The starting design is a 93-residue minibinder that rests its second and third helices against a helix and the adjoining loop of its target, an ADF-H domain-containing protein from Syngnathidae.

Target sequence: MMGTKLDDALQQKLRNLIHHKHALIFKLDDLFLVLDQEHENISLDDLRNKIPENQPRIIAYAYDYNGPSGTTTFHKMVIFVKPESSPGCSIRTLMAYAFSVGLVKDAMLTSTSLEILNKNDLTEQWVKNQLAR

Starting design: SPSDEEFRAELKSIFEEYPDKSRRFRRRVRRVLRKVLARLVEEYGPAAARVLRQNKEKALDLADRVDRADSADEAAELVRDYRRDRIREIRRQ

Computed backbone of the complex, before any changes:
């Protein structure tokens, strides 16, 4: 196999991730990307509270917001939470998570990805600032 | 090569700064390994991107070996050997 894997059912869920505030939270089980949590109609504030303090996670999130032009835009985004305080994460594991971000982006058909080191930085304002760049 | 010399210098600095292989050591080394992959794409274009995508397990194996390396010189040799092998494969495209 060519690295981390994402099964067909999860690929389909990611392809169909089109509803505002729908989130899929993934973790690695060895080389397999597995669904840790799924939330419907979850705000960014509540989503932040679902993320463990000291473990990496990859989040697929669908979000509508008013962009700089004043129009409501829909975004599919991949949020890679990589806490600085993730003890025991090998270099191999960190690389595997980095490759998995690519798999999730491909399955969602999005180029939008955000990285954060501290889950407490995951706020609506921070996300808007990242998307406006 | 100049790239191999650059990566060796970066690894030496990291091993000197973090001799106990703390979590910061692992993050810094990962950053170097990502740079190794990016540099191959920069140097060789889409052929490199294809080879690297097809060989992700080899990058994970490199990460594992570098994590276990006893010295910066050993880590640098692993990176150099990885680059040499990938460059040969890229050129066969």
């Amino acid at each position: 196999m060519m690295g981390t894997k994402l099964d067909d059912a999860l690929q389909q869920k990611l392809r169909n991730l089109i509803h505002h505030k729908h989130a899929l939270i993934f973790k690695l089980d060895d080389l397999f990307l597995v669904l840790d949590q799924e939330h419907e109609n979850i705000s960014l504030d509540d989503l932040r509270n679902k993320i463990p303090e000291n473990q990496p996670r990859i989040i697929a999130y669908a979000y509508d917001y008013n962009g700089p032009s004043g129009t409501t835009t829909f975004h599919k985004m991949v949020i890679f939470v990589k806490p600085e305080s993730s003890p025991g994460c090998s270099i191999r594991t960190l690389m595997a998570y980095a490759f998995s971000v690519g798999l999730v982006k491909d399955a969602m058909l999005t180029s939008t990805s955000l990285e954060i080191l501290n889950k407490n930085d995951l706020t609506e304002q921070w996300v808007k600032n990242q998307l406006a760049r | 090569s100049p790239s191999d010399e650059e990566f060796r210098a970066e690894l030496k600095s990291i091993f000197e700064e973090y001799p106990d292989k703390s979590r910061r050591f692992r993050r810094r080394v990962r950053r170097v390994l990502r740079k190794v992959l990016a540099r191959l794409v920069e140097e060789y274009g889409p052929a490199a991107a294809r080879v690297l995508r097809q060989n992700k397990e080899k990058a994970l194996d490199l990460a594992d070996r570098v994590d276990r390396a006893d010295s910066a010189d050993e880590a640098a040799e692993l990176v150099r050997d990885y680059r040499r092998d990938r460059i040969r494969e890229i050129r066969r495209q």

At the center, binder residues V29, L33, L37, A59, L60 and A63 cover a hydrophobic strip formed by the target's I91, M95 and F99. Around the edge, binder R27 pairs with target E84, and binder D61 with target R92. Every structure and effect described here comes from computed predictions of the interface, compared with one another, and none is measured. Each round alters the running best, which at first is the starting design.

Round 1 tries R31E, and the predicted effect on binding the target is unfavorable. Binder R31, in helix 2, has no consistent partner on the target, yet with glutamate there the complex cannot be modelled with confidence. The charge is reversed, but the contacts do not explain why that matters in this design. The substitution is set aside.

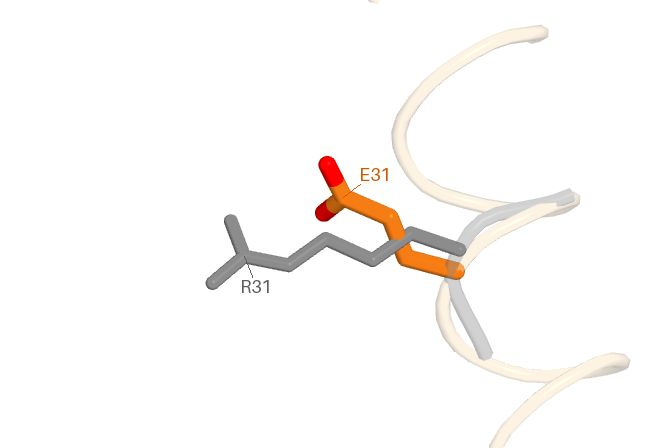
R31E is shown with the old side chain in gray and the new one in orange; target residues, blue in the close-ups, are too distant to appear here. Here and below, any dashes link polar atoms that lie close in one sampled model; the description keeps to bonds found in a majority of the models.

In round 2 the A59V variant is assessed, and it is predicted to bind about as strongly as the running best. In helix 3, the binder's alanine touches target F99. Valine reaches target M95 as well, and binder R34 also comes against that methionine. The extra contact brings no clear advantage, so alanine stays.

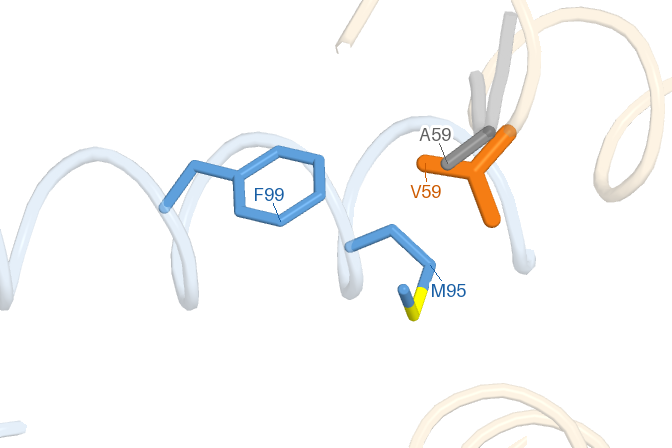
A59V is shown beside target M95 and F99.

The entry for round 3 is L60M, computed to be unfavorable for binding. Binder L60 nestles among target R92, M95, A96 and F99, and its backbone forms a hydrogen bond to R92. The methionine variant has no reliable placement. Both residues are hydrophobic, so the shorter, branched shape of leucine may be what suits this site.

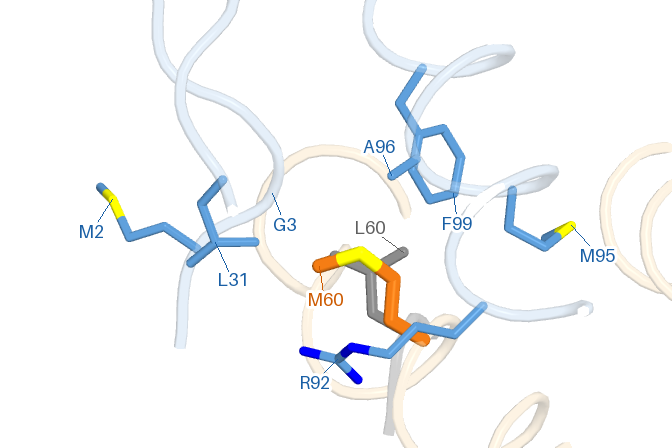
L60M is shown with nearby target residues, including R92, M95, A96 and F99.

What Q54N does in round 4 is leave predicted binding essentially as it was. The binder's glutamine, in helix 3, only grazes target M2, and the shorter asparagine grazes M1 and M2. Binder R34 also ceases to lie near target K82, with no evident benefit. The running best is unchanged.

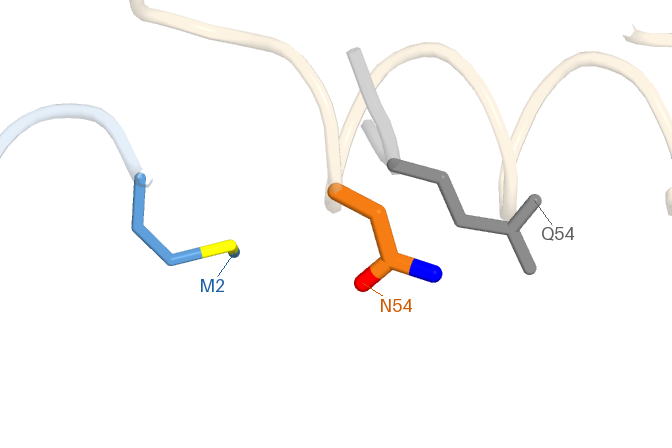
Q54N is shown near target M2.

Round 5 sets D67N against the target, and the prediction is unfavorable. Binder D67, in helix 3, leans on target I91 and accepts a hydrogen bond from its backbone. Asparagine has a similar shape but no charge, and the variant's position on the target becomes uncertain. I91 lies at the start of a helix, where exposed backbone NH groups generally welcome a negative charge, so losing that charge is a plausible cause.

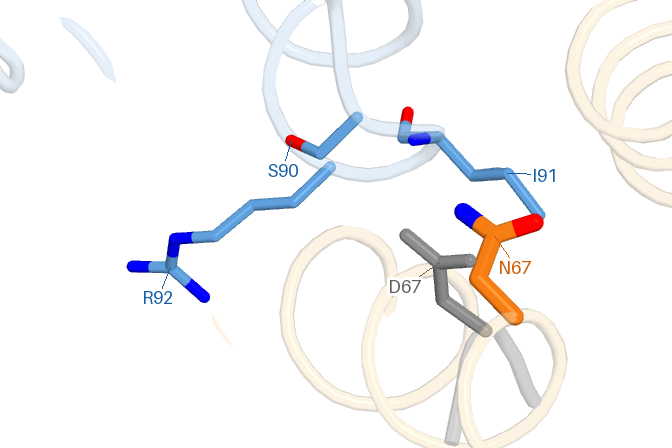
D67N is shown with target S90, I91 and R92.

Round 6 assesses R26V, and this variant is expected to bind less strongly than the running best. From helix 2, binder R26 stretches along target S90 and I91. With valine, no dependable arrangement of the complex emerges. A short, branched side chain probably cannot supply arginine's reach or its polar tip, and arginine is retained.

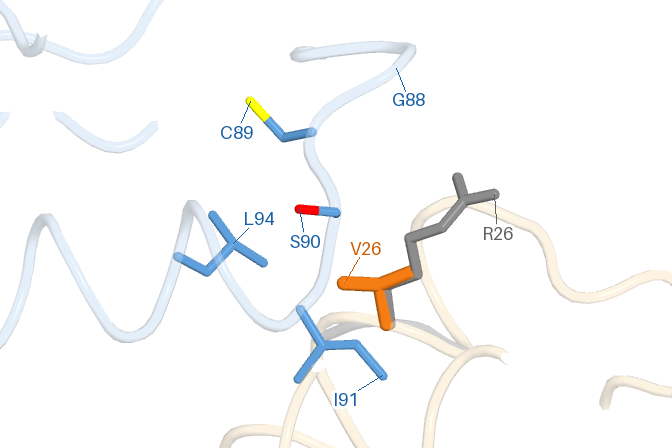
R26V is shown with target G88, C89, S90, I91 and L94.

For round 7 the entry is R23K, with a neutral predicted effect. Binder R23 sits in a loop, where it forms a hydrogen bond to the backbone of target E84 and touches S85. Lysine reproduces these interactions, which fits the similar result. The substitution is not carried forward.

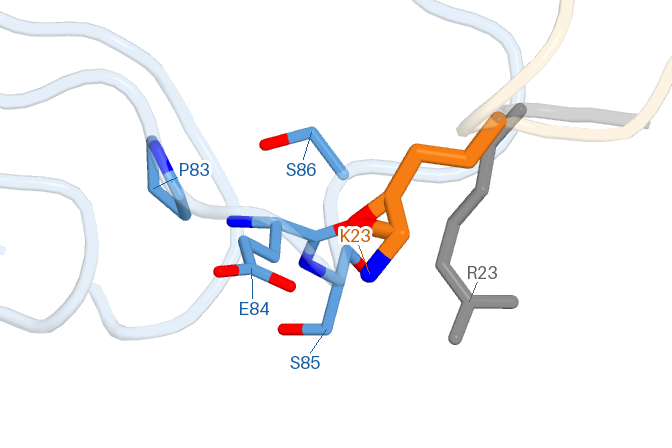
R23K is shown beside target P83, E84, S85 and S86.

What V29W does in round 8 is reduce predicted binding. Binder V29 offers a compact hydrophobic surface to target I91, whereas the tryptophan variant cannot be placed with any certainty. Binder R26, A63 and D67 already surround that isoleucine, so there may be too little room for an indole ring. Valine stays.

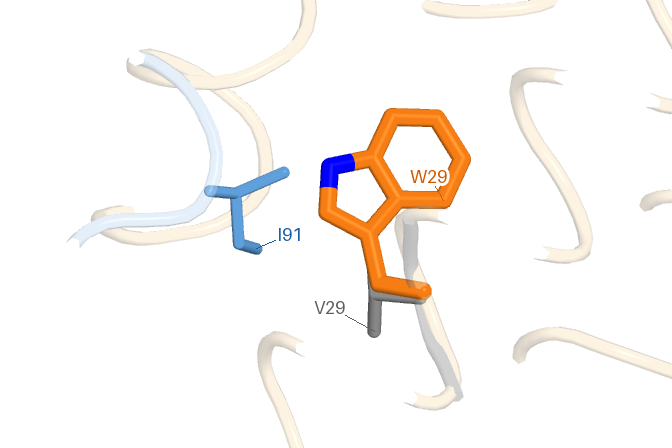
V29W is shown next to target I91.

Round 9 brings R27K+D67P, a pair modelled as unfavorable for binding the target. Binder R27 starts with a salt bridge to target E84, and D67 with its hydrogen bond to target I91; the variant yields no trustworthy contacts. Proline removes the carboxylate and tends to disrupt helices, which makes it a reasonable suspect, but the two effects cannot be separated. Neither substitution is kept.

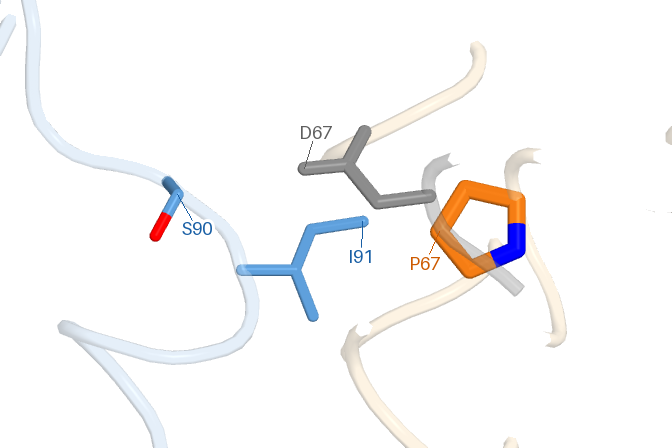
D67P is shown with target S90 and I91.

The variant assessed in round 10 is D67F, and its computed binding is weaker than that of the running best. No convincing complex is found. Unlike the binder's aspartate, a phenylalanine side chain cannot make the same hydrogen bond to the backbone of target I91, and a larger hydrophobic surface apparently does not compensate.

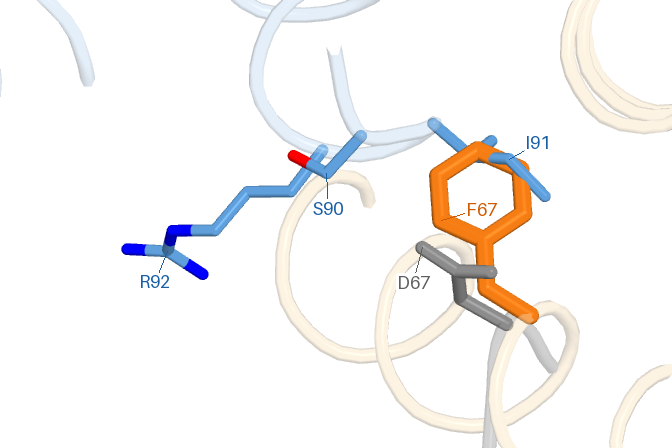
D67F is shown alongside target S90, I91 and R92.

Round 11 enters D67E, with an effect predicted to be favorable for binding. The binder's glutamate preserves both the contact with target I91 and the hydrogen bond to its backbone, and it also lies against target S90. One extra methylene probably lets the same negative charge settle more comfortably at the start of the target helix. This variant becomes the running best.

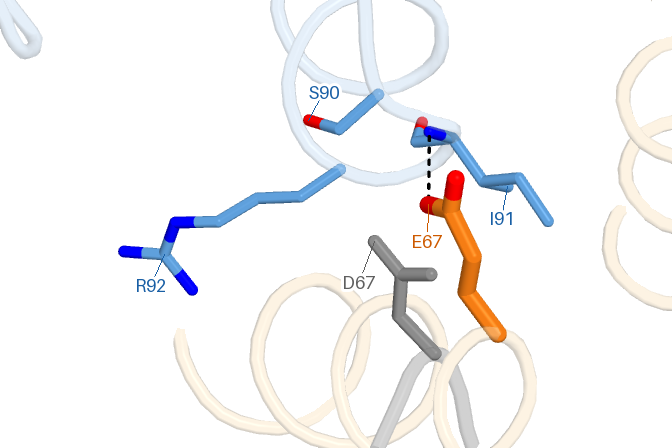
D67E is shown with target S90, I91 and R92.

What R23K+E67Y does in round 12 is sharply reduce predicted binding. In the running best, binder R23 and E67 form hydrogen bonds to the target backbone at E84 and I91, respectively; the variant has no secure placement. Lysine at 23 is tolerated alone in round 7, so suspicion falls on the lost carboxylate, although tyrosine is not tested by itself. Both substitutions are dropped.

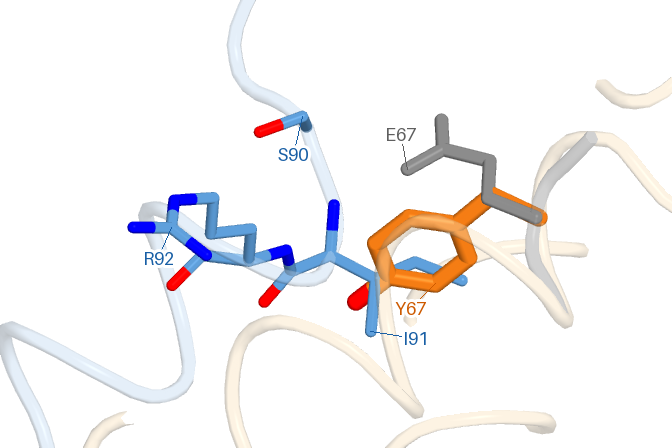
E67Y is shown near target S90, I91 and R92.

Round 13 tests R26Y+L60D against the target, and the prediction is strongly unfavorable. In the running best, binder R26 donates a hydrogen bond to the backbone of target C89, while L60 fills its site beside target M95, A96 and F99. The variant's contacts cannot be read reliably. Burying aspartate among nonpolar groups should be costly, and tyrosine may miss the backbone bond, so either could be responsible. The pair is discarded.

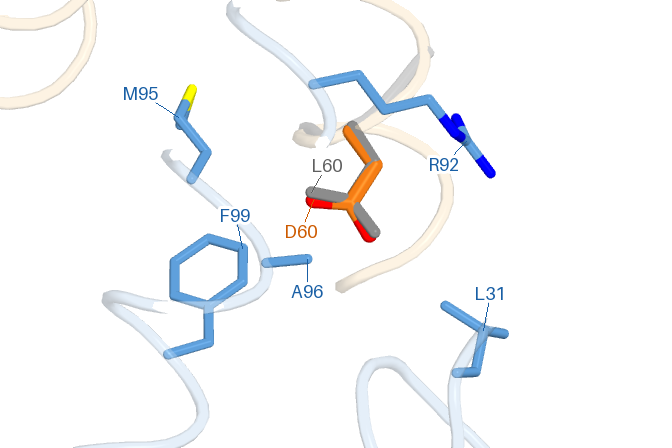
L60D is shown among target L31, R92, M95, A96 and F99.

In round 14, R26M+R53Y is assessed and is expected to bind far less strongly than the running best. Binder R53, in helix 3, merely brushes target M2, whereas R26 engages target C89, S90 and I91. How the variant would sit is unresolved. Methionine is long but its side chain cannot donate arginine's hydrogen bond, a possible explanation that does not rule out a role for R53Y. Both arginines remain.

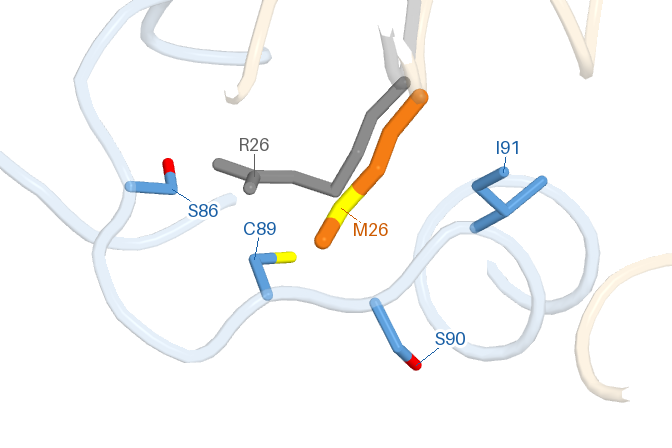
R26M is shown with target S86, C89, S90 and I91.

The round 15 entry is R23A, computed to be roughly neutral for binding. Alanine gives up the binder's hydrogen bond to the backbone of target E84 and only skims E84, S85 and S86. Together with the lysine result, this suggests that position 23 contributes little: a hydrogen bond can appear in a model without being important. The running best keeps R23.

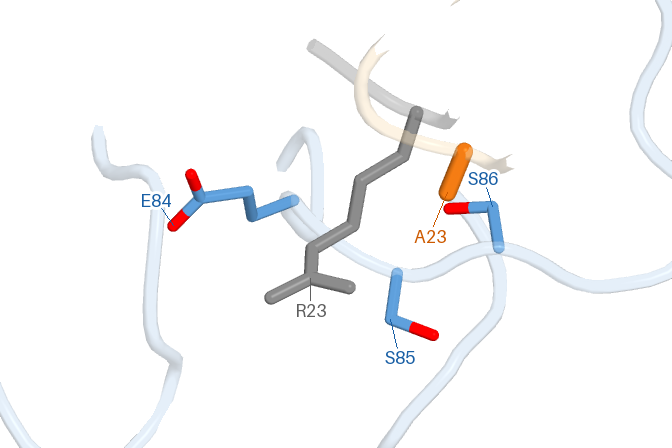
R23A is shown beside target E84, S85 and S86.

What R30F does in round 16 is greatly boost predicted binding. Binder R30, in helix 2, rests on target L94 and M95 but holds its positive charge close to target K82. Phenylalanine retains those hydrophobic contacts and also fits against K82 and A98. Elsewhere, binder R34 gains a salt bridge to target E115, and binder R23 no longer leans on target E84. The likely explanation is that the ring relieves a repulsion while covering a nonpolar patch more fully. F30 joins E67 in the running best.

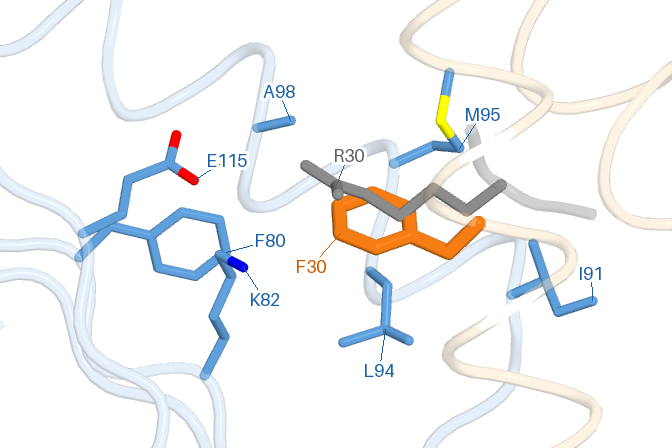
R30F is shown among target F80, K82, I91, L94, M95, A98 and E115.

Round 17 tries R27Y+R31E, and the predicted effect on binding the target is favorable. Like the arginine it replaces, binder Y27 touches target E84 and L117, and it adds a hydrogen bond to target K82. Binder position 31, previously without a stable partner, now forms a salt bridge to the same lysine, and binder F30 reaches target F80. Both substitutions are kept, and neither can be credited separately. Recall that R31E alone is unfavorable in round 1: its value seems to depend on the surrounding sequence, perhaps because the neighboring arginines at 27 and 30 are now gone.

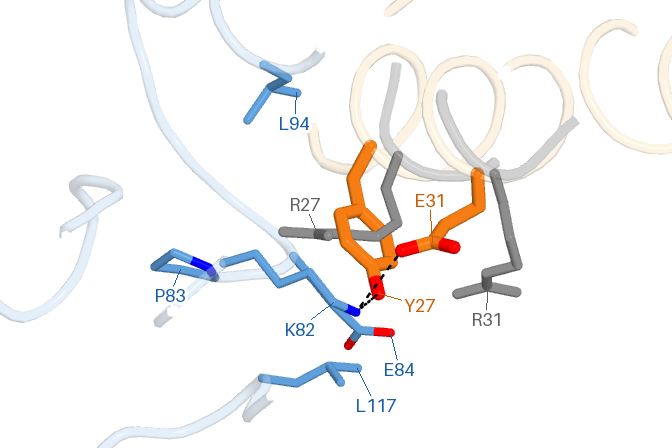
R27Y+R31E is shown with target K82, P83, E84, L94 and L117.

The best design overall carries R27Y+R30F+R31E+D67E. Its interface is modelled with confidence, and it is predicted to bind far better than the starting design.

Final design: SPSDEEFRAELKSIFEEYPDKSRRFRYRVFEVLRKVLARLVEEYGPAAARVLRQNKEKALDLADRVERADSADEAAELVRDYRRDRIREIRRQ

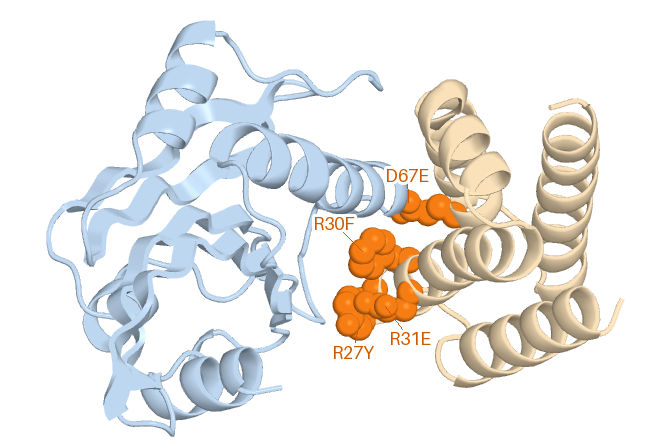
The whole final complex is shown with the target in pale blue, the binder in pale orange and the side chains that differ from the start as orange spheres.

For this target, the predictions favor a closely fitted hydrophobic center. On the binder, that means compact V29 against target I91, L33 and L37 over target M95, leucine at 60 beside target A96 and F99, and phenylalanine at 30 on the patch formed by target F80, L94, M95 and A98.

Around that center, they favor polar groups matched to their surroundings. Binder position 67 does best with a carboxylate, preferably glutamate, directed at the backbone of target I91, and position 26 with an arginine that reaches the backbone of target C89. Target K82 is well served by binder Y27 and E31 together, in the presence of F30. Salt bridges from binder R24, R34 and D64 to target E84, E115 and R92, respectively, complete the modelled rim, though their importance is untested. Binder positions 23, 54 and 59 are indifferent to the single substitutions tried.

The predictions argue against a very bulky residue at binder position 29, a positive charge at 30, replacing R26 or L60, and any loss of the negative charge at 67.